The binder covered a mostly helical surface of a BTB domain-containing protein from Panagrolaimus davidi, where leucine, isoleucine and tyrosine side chains lay among polar and charged neighbours.

Target sequence: MDISDVSLCVGGEEIKAHKLILYLHSPCLAAMIKQDDWETAGTTKIDIEGFAPLTVQKALEFMYTESIAQVDELQVDQMMELSRFATMFSISDLKDFVNNQIINAVNTATACQLANLSMEYNEDAIHTTALEFITKNLQAIKLDESFEKLSGENAKAILRML

Starting minibinder, 93 residues: GDEDEEDEAFSRRFQEREQLEFILDLPDFDILENLDSEVLQILYKFLRREVKRSSSFTKKEAERFEKLLEKLVKDYPTPETRRLLREFRRIRR

This is the structural model for those sequences.
């Protein structure tokens, strides 16, 4: 805590961390730290754009503890953003952890949103799982209010699977 | 299937190889000084994994890795750091 040596700057917030932990988990963050050390005088700070502070905090929690407390309480979009963070920064253990949580928790309330988001983020395994769940549970899915938000592209994909 | 599991295993080994390269490329290992106990335990987990794999290290990698372990014994003179160095030397003899 008092010996942190890097700050992740996320949406105007500063999240303190240790370079060693980032080095052990993310080749991308390690490269950014090396570049910043050479180009920036003063405190090592890395700008993280395109992610909410909660996402970065949960990713760091995983890097420090190899788990995320109460991960089953995260919303689908928060879990998908965490998966996107893991992909962008090449944190393979985090990606495996989060994607397995997503796949194992697919249900009638989440499947359509997951189909949309996984298509947008190019998460093929999650996308396949969501479409398979929808096709196997179509009668229940059609009655859930989230069905109205299923994209046309995913609806076509489902029809081709029938 | 089996092809997906092999692709994931390859990607994980590539990532773990990059972790080793980054750590061994540290100029003098000063980043390893004064680590919090929590951070130090994470480092030990990494080192235990790499010690078990060290029969496959190149000569340069083995020399750098030994210097890292020797610094850890100096900075953290505990049974665990001494065990890591002793086990590494046993595997690389």
């Amino acid at each position: 805590m008092d010996i942190s040596d890097v700050s992740l700057c996320v949406g105007g917030e500063e999240i303190k961390a240790h370079k060693l932990i980032l080095y052990l988990h993310s080749p991308c963050l390690a490269a950014m730290i090396k570049q910043d050390d050479w180009e920036t005088a003063g405190t090592t700070k890395i700008d993280i754009e395109g992610f909410a502070p909660l996402t970065v905090q949960k990713a760091l929690e995983f890097m420090y503890t190899e788990s995320i407390a109460q991960v089953d309480e995260l919303q689908v979009d928060q879990m998908m953003e965490l998966s996107r963070f893991a992909t962008m920064f090449s944190i393979s253990d985090l990606k495996d952890f989060v994607n397995n949580q997503i796949i194992n928790a697919v249900n009638t309330a989440t499947a359509c949103q997951l189909a949309n988001l996984s298509m947008e983020y190019n998460e093929d395994a999650i996308h396949t799982t969501a479409l398979e769940f929808i096709t196997k549970n179509l009668q229940a899915i059609k009655l859930d209010e989230s069905f109205e938000k299923l994209s046309g592209e995913n609806a076509k994909a489902i029809l081709r699977m029938l | 299937g089996d092809e997906d599991e092999e692709d994931e295993a390859f990607s994980r080994r590539f990532q773990e190889r990059e972790q080793l390269e980054f750590i061994l490329d540290l100029p003098d290992f000063d980043i390893l000084e004064n680590l919090d106990s929590e951070v130090l335990q994470i480092l030990y987990k990494f080192l235990r994994r790499e010690v078990k794999r060290s029969s496959s290290f190149t000569k340069k990698e083995a020399e750098r890795f030994e210097k890292l372990l020797e610094k850890l014994v100096k900075d953290y003179p505990t049974p665990e750091t001494r065990r890591l160095l002793r086990e590494f030397r046993r595997i690389r003899r």

The binder met this surface with its first helix, its second helix and the loop between them. All structures and outcomes described here were computed, and no affinity was measured.

## Trial 1: L26T

In the starting design, loop residue Leu26 rested against target Tyr23. Where L26T was made, the binder's predicted affinity climbed, and the variant became the running best. Thr26 had no steady target contact, but binder Phe22 now reached target Tyr23, while binder Ile23 traded that tyrosine for target Leu20. The smaller side chain may have let its neighbours settle differently.

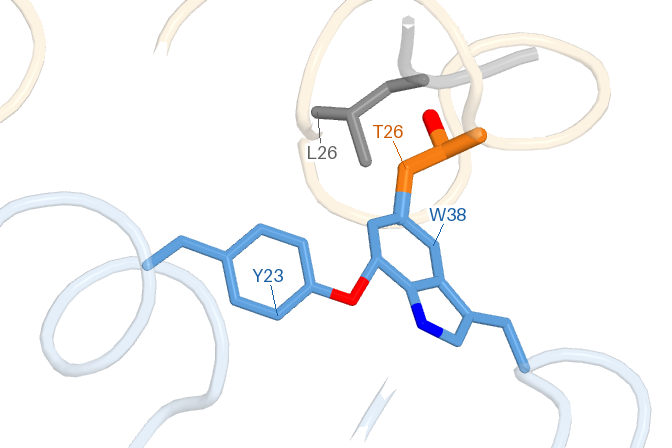
L26T, with the old side chain in gray, the new one in orange, and target Tyr23 and Trp38 in blue. Each close-up shows one of several predicted models, with close polar atoms joined by dashes; the description keeps to bonds found in a majority of the models.

## Trial 2: E18V and Q19L

In the first helix, Glu18 grazed target Pro27, while Gln19 lay against target Leu24 and hydrogen-bonded to its backbone. According to the structural model, E18V with Q19L greatly decreased binding, and neither was kept. The variant could not be placed with confidence. Leucine's side chain cannot form that hydrogen bond, a plausible cause that this pair did not isolate.

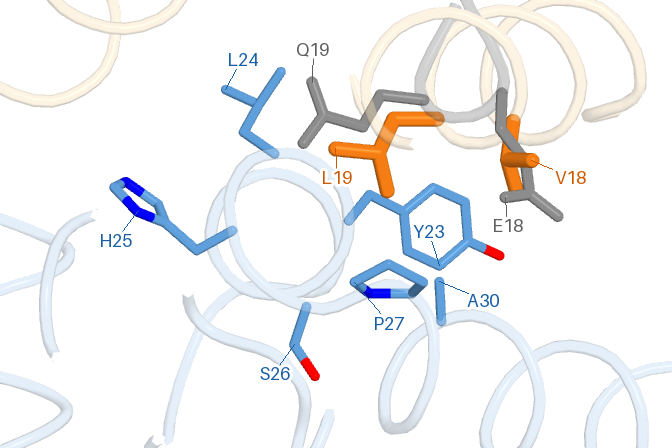
Q19L and E18V beside target Tyr23, Leu24, His25 and Pro27.

## Trial 3: I23V and I42F

Binder Ile23 touched target Leu20, and Ile42, in the second helix, sat against target Ile21 and Tyr64. Together, I23V and I42F were predicted to strongly disfavor binding, so the running best stood. No reliable pose emerged. Valine may have left a gap, or phenylalanine may have crowded its site.

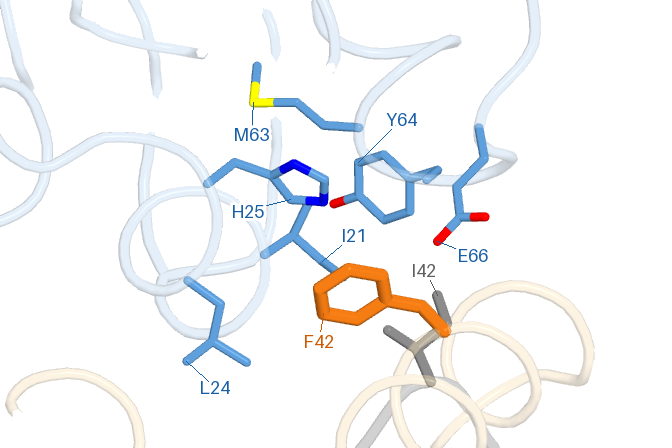
I42F among target Ile21, Leu24 and Tyr64.

## Trial 4: Q19N and F22I

Q19N shortened the amide side chain bonded to the backbone of target Leu24, and F22I replaced a ring touching target Tyr23, Ala30 and Lys34. The computed call was far better, and both mutations were carried forward.

Asn19 preserved the backbone bond, and Ile22 nestled against target Tyr23 and Pro27. Farther away, binder Asp36 gained a hydrogen bond to target His18, Val39 reached target Leu20, and Arg49 formed a salt bridge with target Glu66. More compact side chains may have seated the whole binder better, though neither mutation could be credited alone.

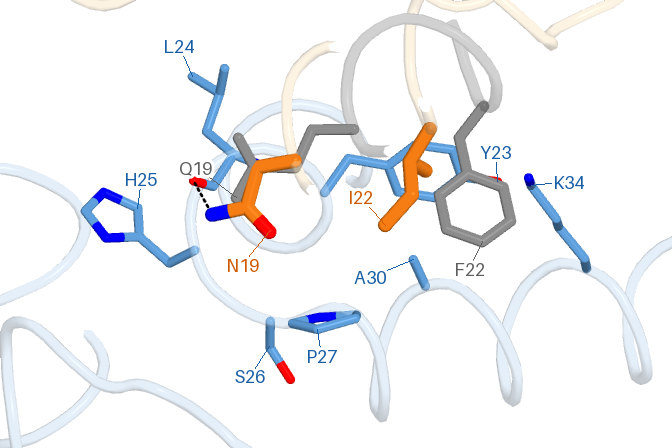
F22I and Q19N with target Tyr23, Leu24, Pro27, Ala30 and Lys34.

## Trial 5: L32D

Loop residue Leu32 made a hydrophobic contact with target Leu20. Much weaker binding was computed for L32D, which was discarded. The model found no dependable arrangement of the complex. Aspartate probably suited the site poorly because a charge held against leucine gives up water without gaining a polar partner.

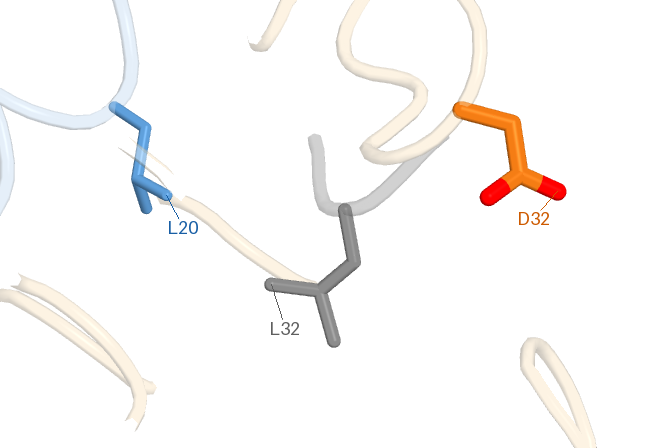
L32D, overlaid on the earlier design's pose, beside target Leu20.

## Trial 6: N19Q and L35F

Binder Asn19 held the backbone of target Leu24, and loop residue Leu35 leaned on target Leu20. With N19Q and L35F, the binder was predicted to grip the target worse, and the pair was dropped. The pose shifted, with Phe35 touching target His18 and Leu20 and Gln19 lacking a steady contact. Glutamine had made the backbone bond in earlier designs, so the bulky ring may have contributed to the displacement.

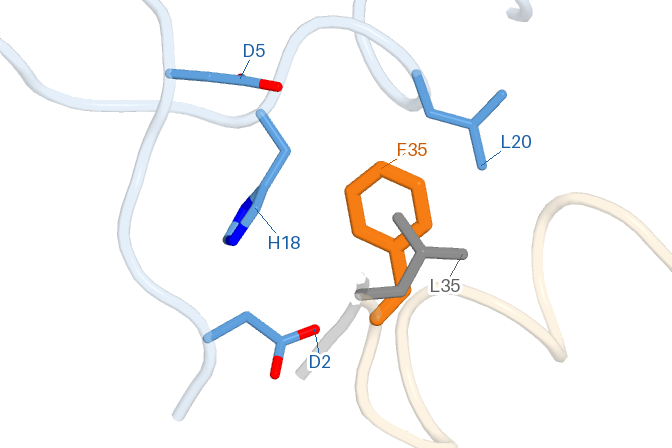
L35F near target His18 and Leu20.

## Trial 7: I31L and K45S

Loop residue Ile31 spanned target Lys19, Leu20 and Tyr23, and Lys45 in the second helix paired with target Glu66. Where I31L and K45S were made, predicted affinity fell sharply, leaving the running best unchanged. Ser45 lost the salt bridge, binder Leu31 and Leu32 both lost target Leu20, and Thr26 lost a contact it had by then made with target Tyr23. Either looser loop packing or the missing charge could have been responsible.

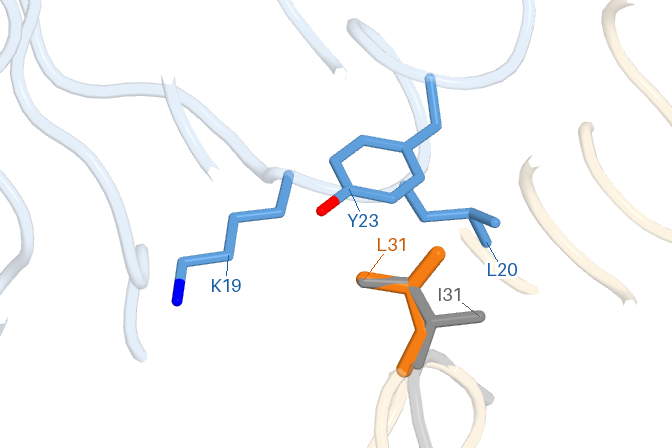
I31L with target Lys19, Leu20 and Tyr23.

## Trial 8: E18V

In the running best, Glu18 lay against target Pro27. According to the structural model, E18V left binding essentially unaffected, and it was not adopted. Val18 only brushed the proline, while binder Asn19 added a contact with target His25. This tolerance pointed to Q19L as the likelier cause of the loss in trial 2, although the surrounding design had since changed.

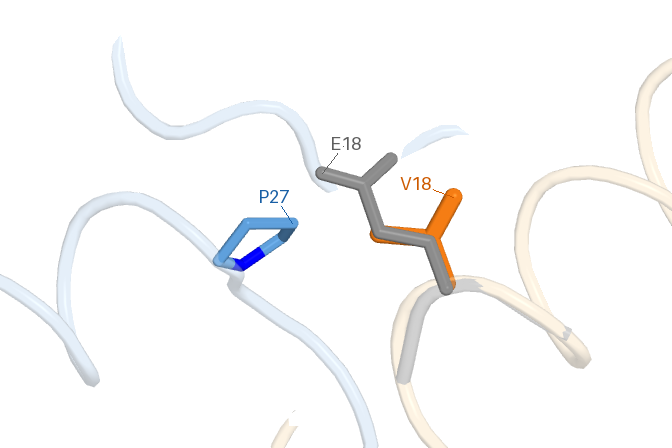
E18V next to target Pro27.

## Trial 9: I42L

Binder Ile42 was seated against target Ile21 and Tyr64. Within this part of the binding region, I42L was predicted to strongly disfavor binding, and isoleucine stayed. Leu42 touched the same partners, but binder Asp36 lost its bond to target His18, and Val39 parted from target Leu20. The isomers differ only in where they branch, suggesting that shape here helped position nearby parts of the binder.

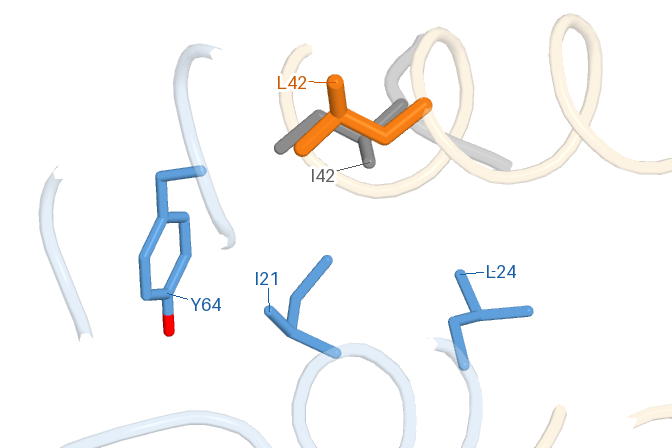
I42L with target Ile21, Leu24 and Tyr64.

## Trial 10: I31L and L35I

Binder Ile31 and Leu35 both touched target Leu20, with Ile31 also reaching target Lys19 and Tyr23. The computed call for I31L with L35I was far worse, and neither was retained. The new residues kept their partners, yet binder Thr26, Leu32 and Lys45 lost theirs. The Thr26 and Leu32 losses echoed trial 7, hinting that I31L disturbed the loop, though it was not tested alone.

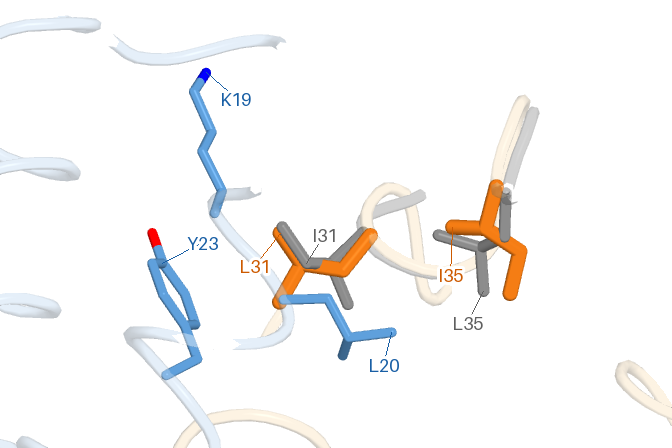
I31L and L35I beside target Lys19, Leu20 and Tyr23.

## Trial 11: I23V and I31M

Binder Ile23 covered target Leu20 and Leu24, while Ile31 lay across target Lys19, Leu20 and Tyr23. Weaker binding was computed for I23V with I31M, so the running best remained. Val23 only skimmed target Tyr23 and Leu24, Met31 missed target Lys19, and binder Asp36 lost its hydrogen bond. A shorter side chain and a more flexible one may have filled this patch less snugly.

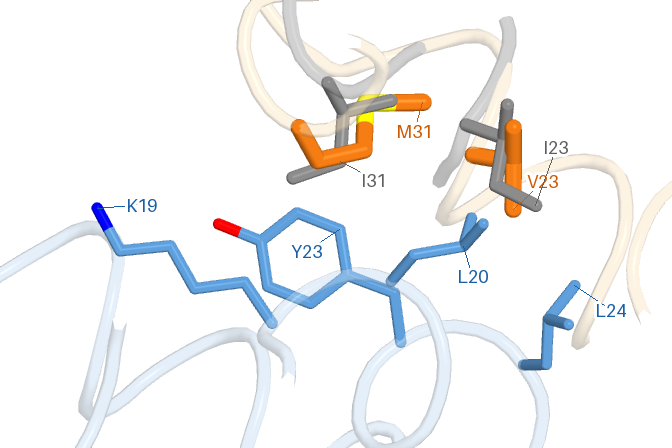
I31M and I23V with target Lys19, Leu20, Tyr23 and Leu24.

## Trial 12: L35V and F46L

Binder Leu35 contacted target Leu20, and Phe46 in the second helix rested on target Leu24. With L35V and F46L, the modelled grip was far worse, and the pair was set aside. The binder's position was too uncertain to assign contacts. Both mutations removed hydrophobic bulk, which may have left the target leucines poorly covered.

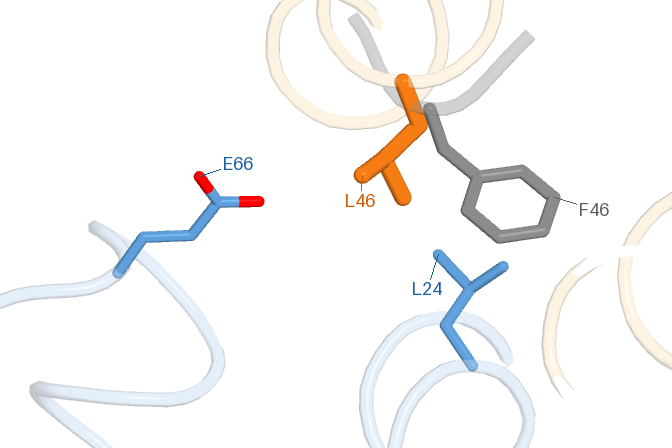
F46L near target Leu24 and Glu66.

## Trial 13: I23F and R49Y

Binder Ile23 touched target Leu20 and Leu24, and Arg49 formed a salt bridge with target Glu66. Where I23F and R49Y were made, predicted affinity dropped steeply, and both were rejected. The binder shifted, Phe23 kept only target Leu20, and Tyr49 found no steady partner. Crowding by the phenyl ring, loss of the charge pair, or both may have been the cause.

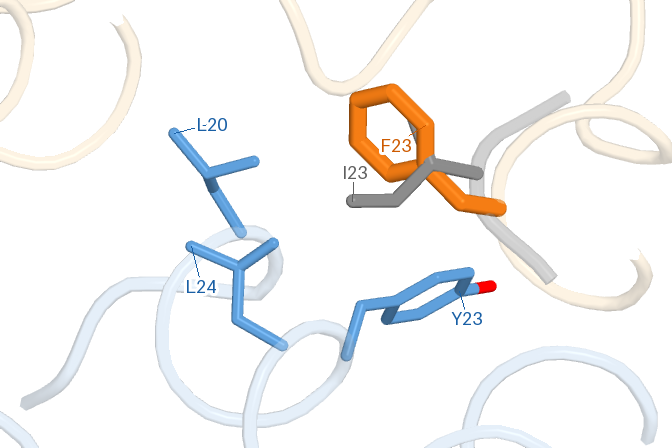
I23F beside target Leu20, Tyr23 and Leu24.

## Trial 14: R12E

Arg12 in the first helix had paired with target Asp93 and Asp96 at the start but had no lasting contact in the running best. According to the structural model, R12E left binding about the same, and it was not carried forward. Glu12 was likewise unengaged, probably explaining why charge reversal was tolerated. Binder Gln15 gained a hydrogen bond to target Ser92 without evident benefit.

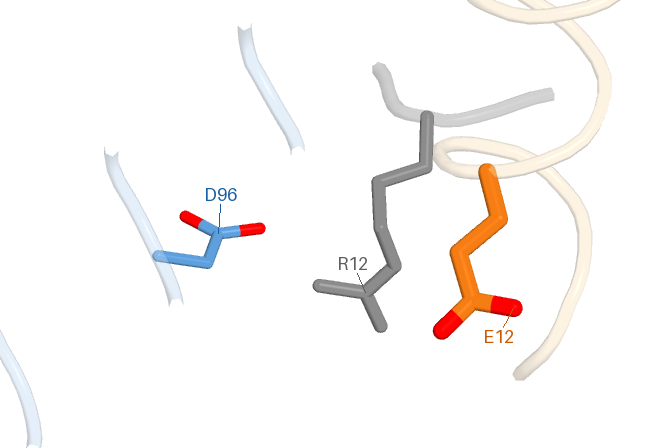
R12E with target Asp96.

## Trial 15: D36V

Loop residue Asp36 touched target Ile3 and hydrogen-bonded to target His18. D36V was predicted to strongly disfavor binding, and aspartate was retained. No trustworthy pose was obtained. Valine's side chain cannot accept a hydrogen bond, so it may have cost the loop a polar anchor or changed its shape.

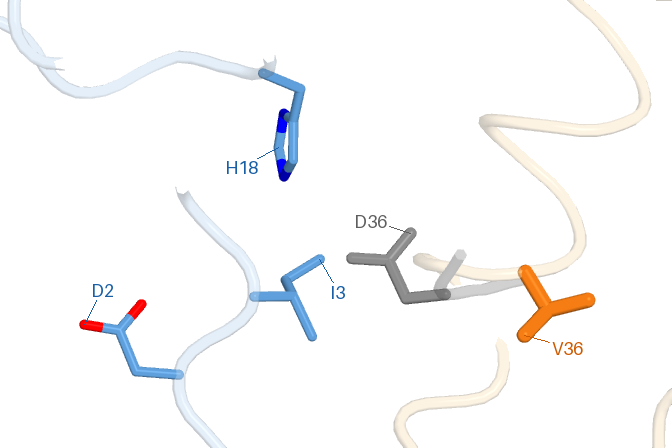
D36V near target Asp2, Ile3 and His18.

## Trial 16: S11R and K45R

Ser11 in the first helix had no steady target contact, and binder Lys45 paired with target Glu66. The computed call for S11R with K45R was better, making this variant the running best. Arg11 formed a salt bridge with target Asp96, and binder Gln15 hydrogen-bonded to target Ser92. Arg45 merely grazed target Tyr64, leaving target Glu66 to binder Arg49. The new charge pair was a plausible source of the gain, but the mutations were not separated.

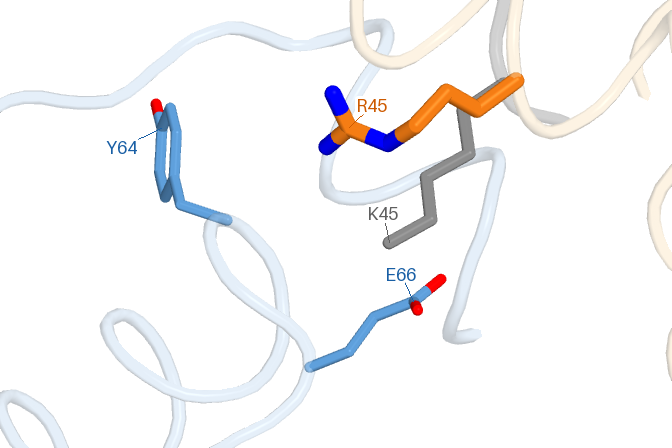
K45R with target Tyr64 and Glu66.

## Trial 17: E16Y and I23V

Binder Glu16 had no consistent partner, whereas Ile23 lay on target Leu20 and Leu24. Much weaker binding was computed for E16Y with I23V, and neither was kept. Tyr16 was also unengaged, Val23 lost target Leu24, and binder Gln15 stopped resting against target Ser92. Every variant containing I23V had fared poorly, suggesting that isoleucine's extra carbon mattered, although each carried a second mutation.

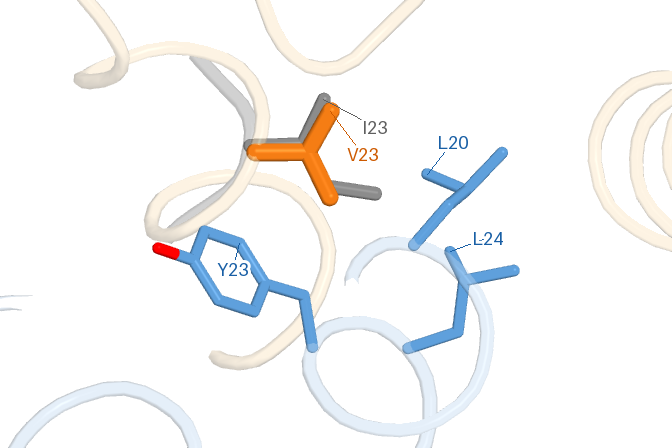
I23V with target Leu20, Tyr23 and Leu24.

## The final design and what the target favors

The best design overall came from trial 16 and carried S11R, Q19N, F22I, L26T and K45R. It was predicted to bind far better than the start, with a confidently modelled interface.

Final sequence: GDEDEEDEAFRRRFQERENLEIILDTPDFDILENLDSEVLQILYRFLRREVKRSSSFTKKEAERFEKLLEKLVKDYPTPETRRLLREFRRIRR

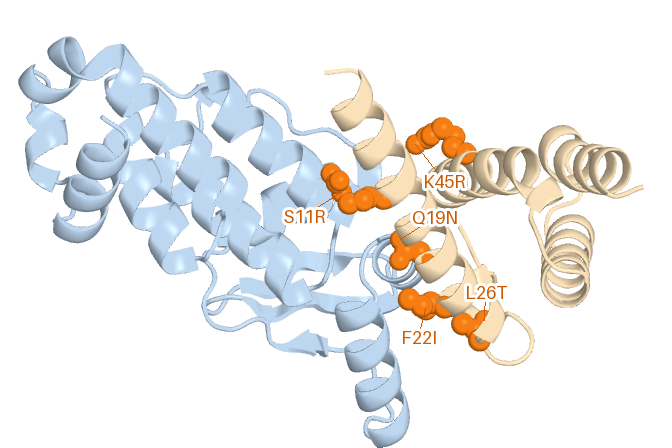
The final complex, with the target in pale blue, the binder in pale orange and side chains that differ from the start as orange spheres.

The predictions favored closely fitted hydrophobic cover over target Leu20, Ile21, Tyr23, Leu24 and Tyr64, supplied by binder Ile23, Ile31, Leu32, Leu35, Val39, Ile42, Leu43 and Phe46. Single mutations argued most directly for isoleucine over leucine at binder position 42 and against an acidic residue at 32. Paired mutations suggested avoiding aromatic rings at 23, 35 and 42, smaller side chains at 23, 35 and 46, and leucine or methionine at 31. Near target Tyr23, the predictions preferred the compact binder residues Thr26 and Ile22, the latter tested only alongside Asn19.

Around this core, the favored binder offered matched polar groups: a short amide at 19 for the backbone of target Leu24, aspartate rather than valine at 36 for target His18, and arginines at 11 and 49 for target Asp96 and Glu66, respectively. Binder positions 12 and 18 tolerated the single mutations tried and appeared the freest to vary.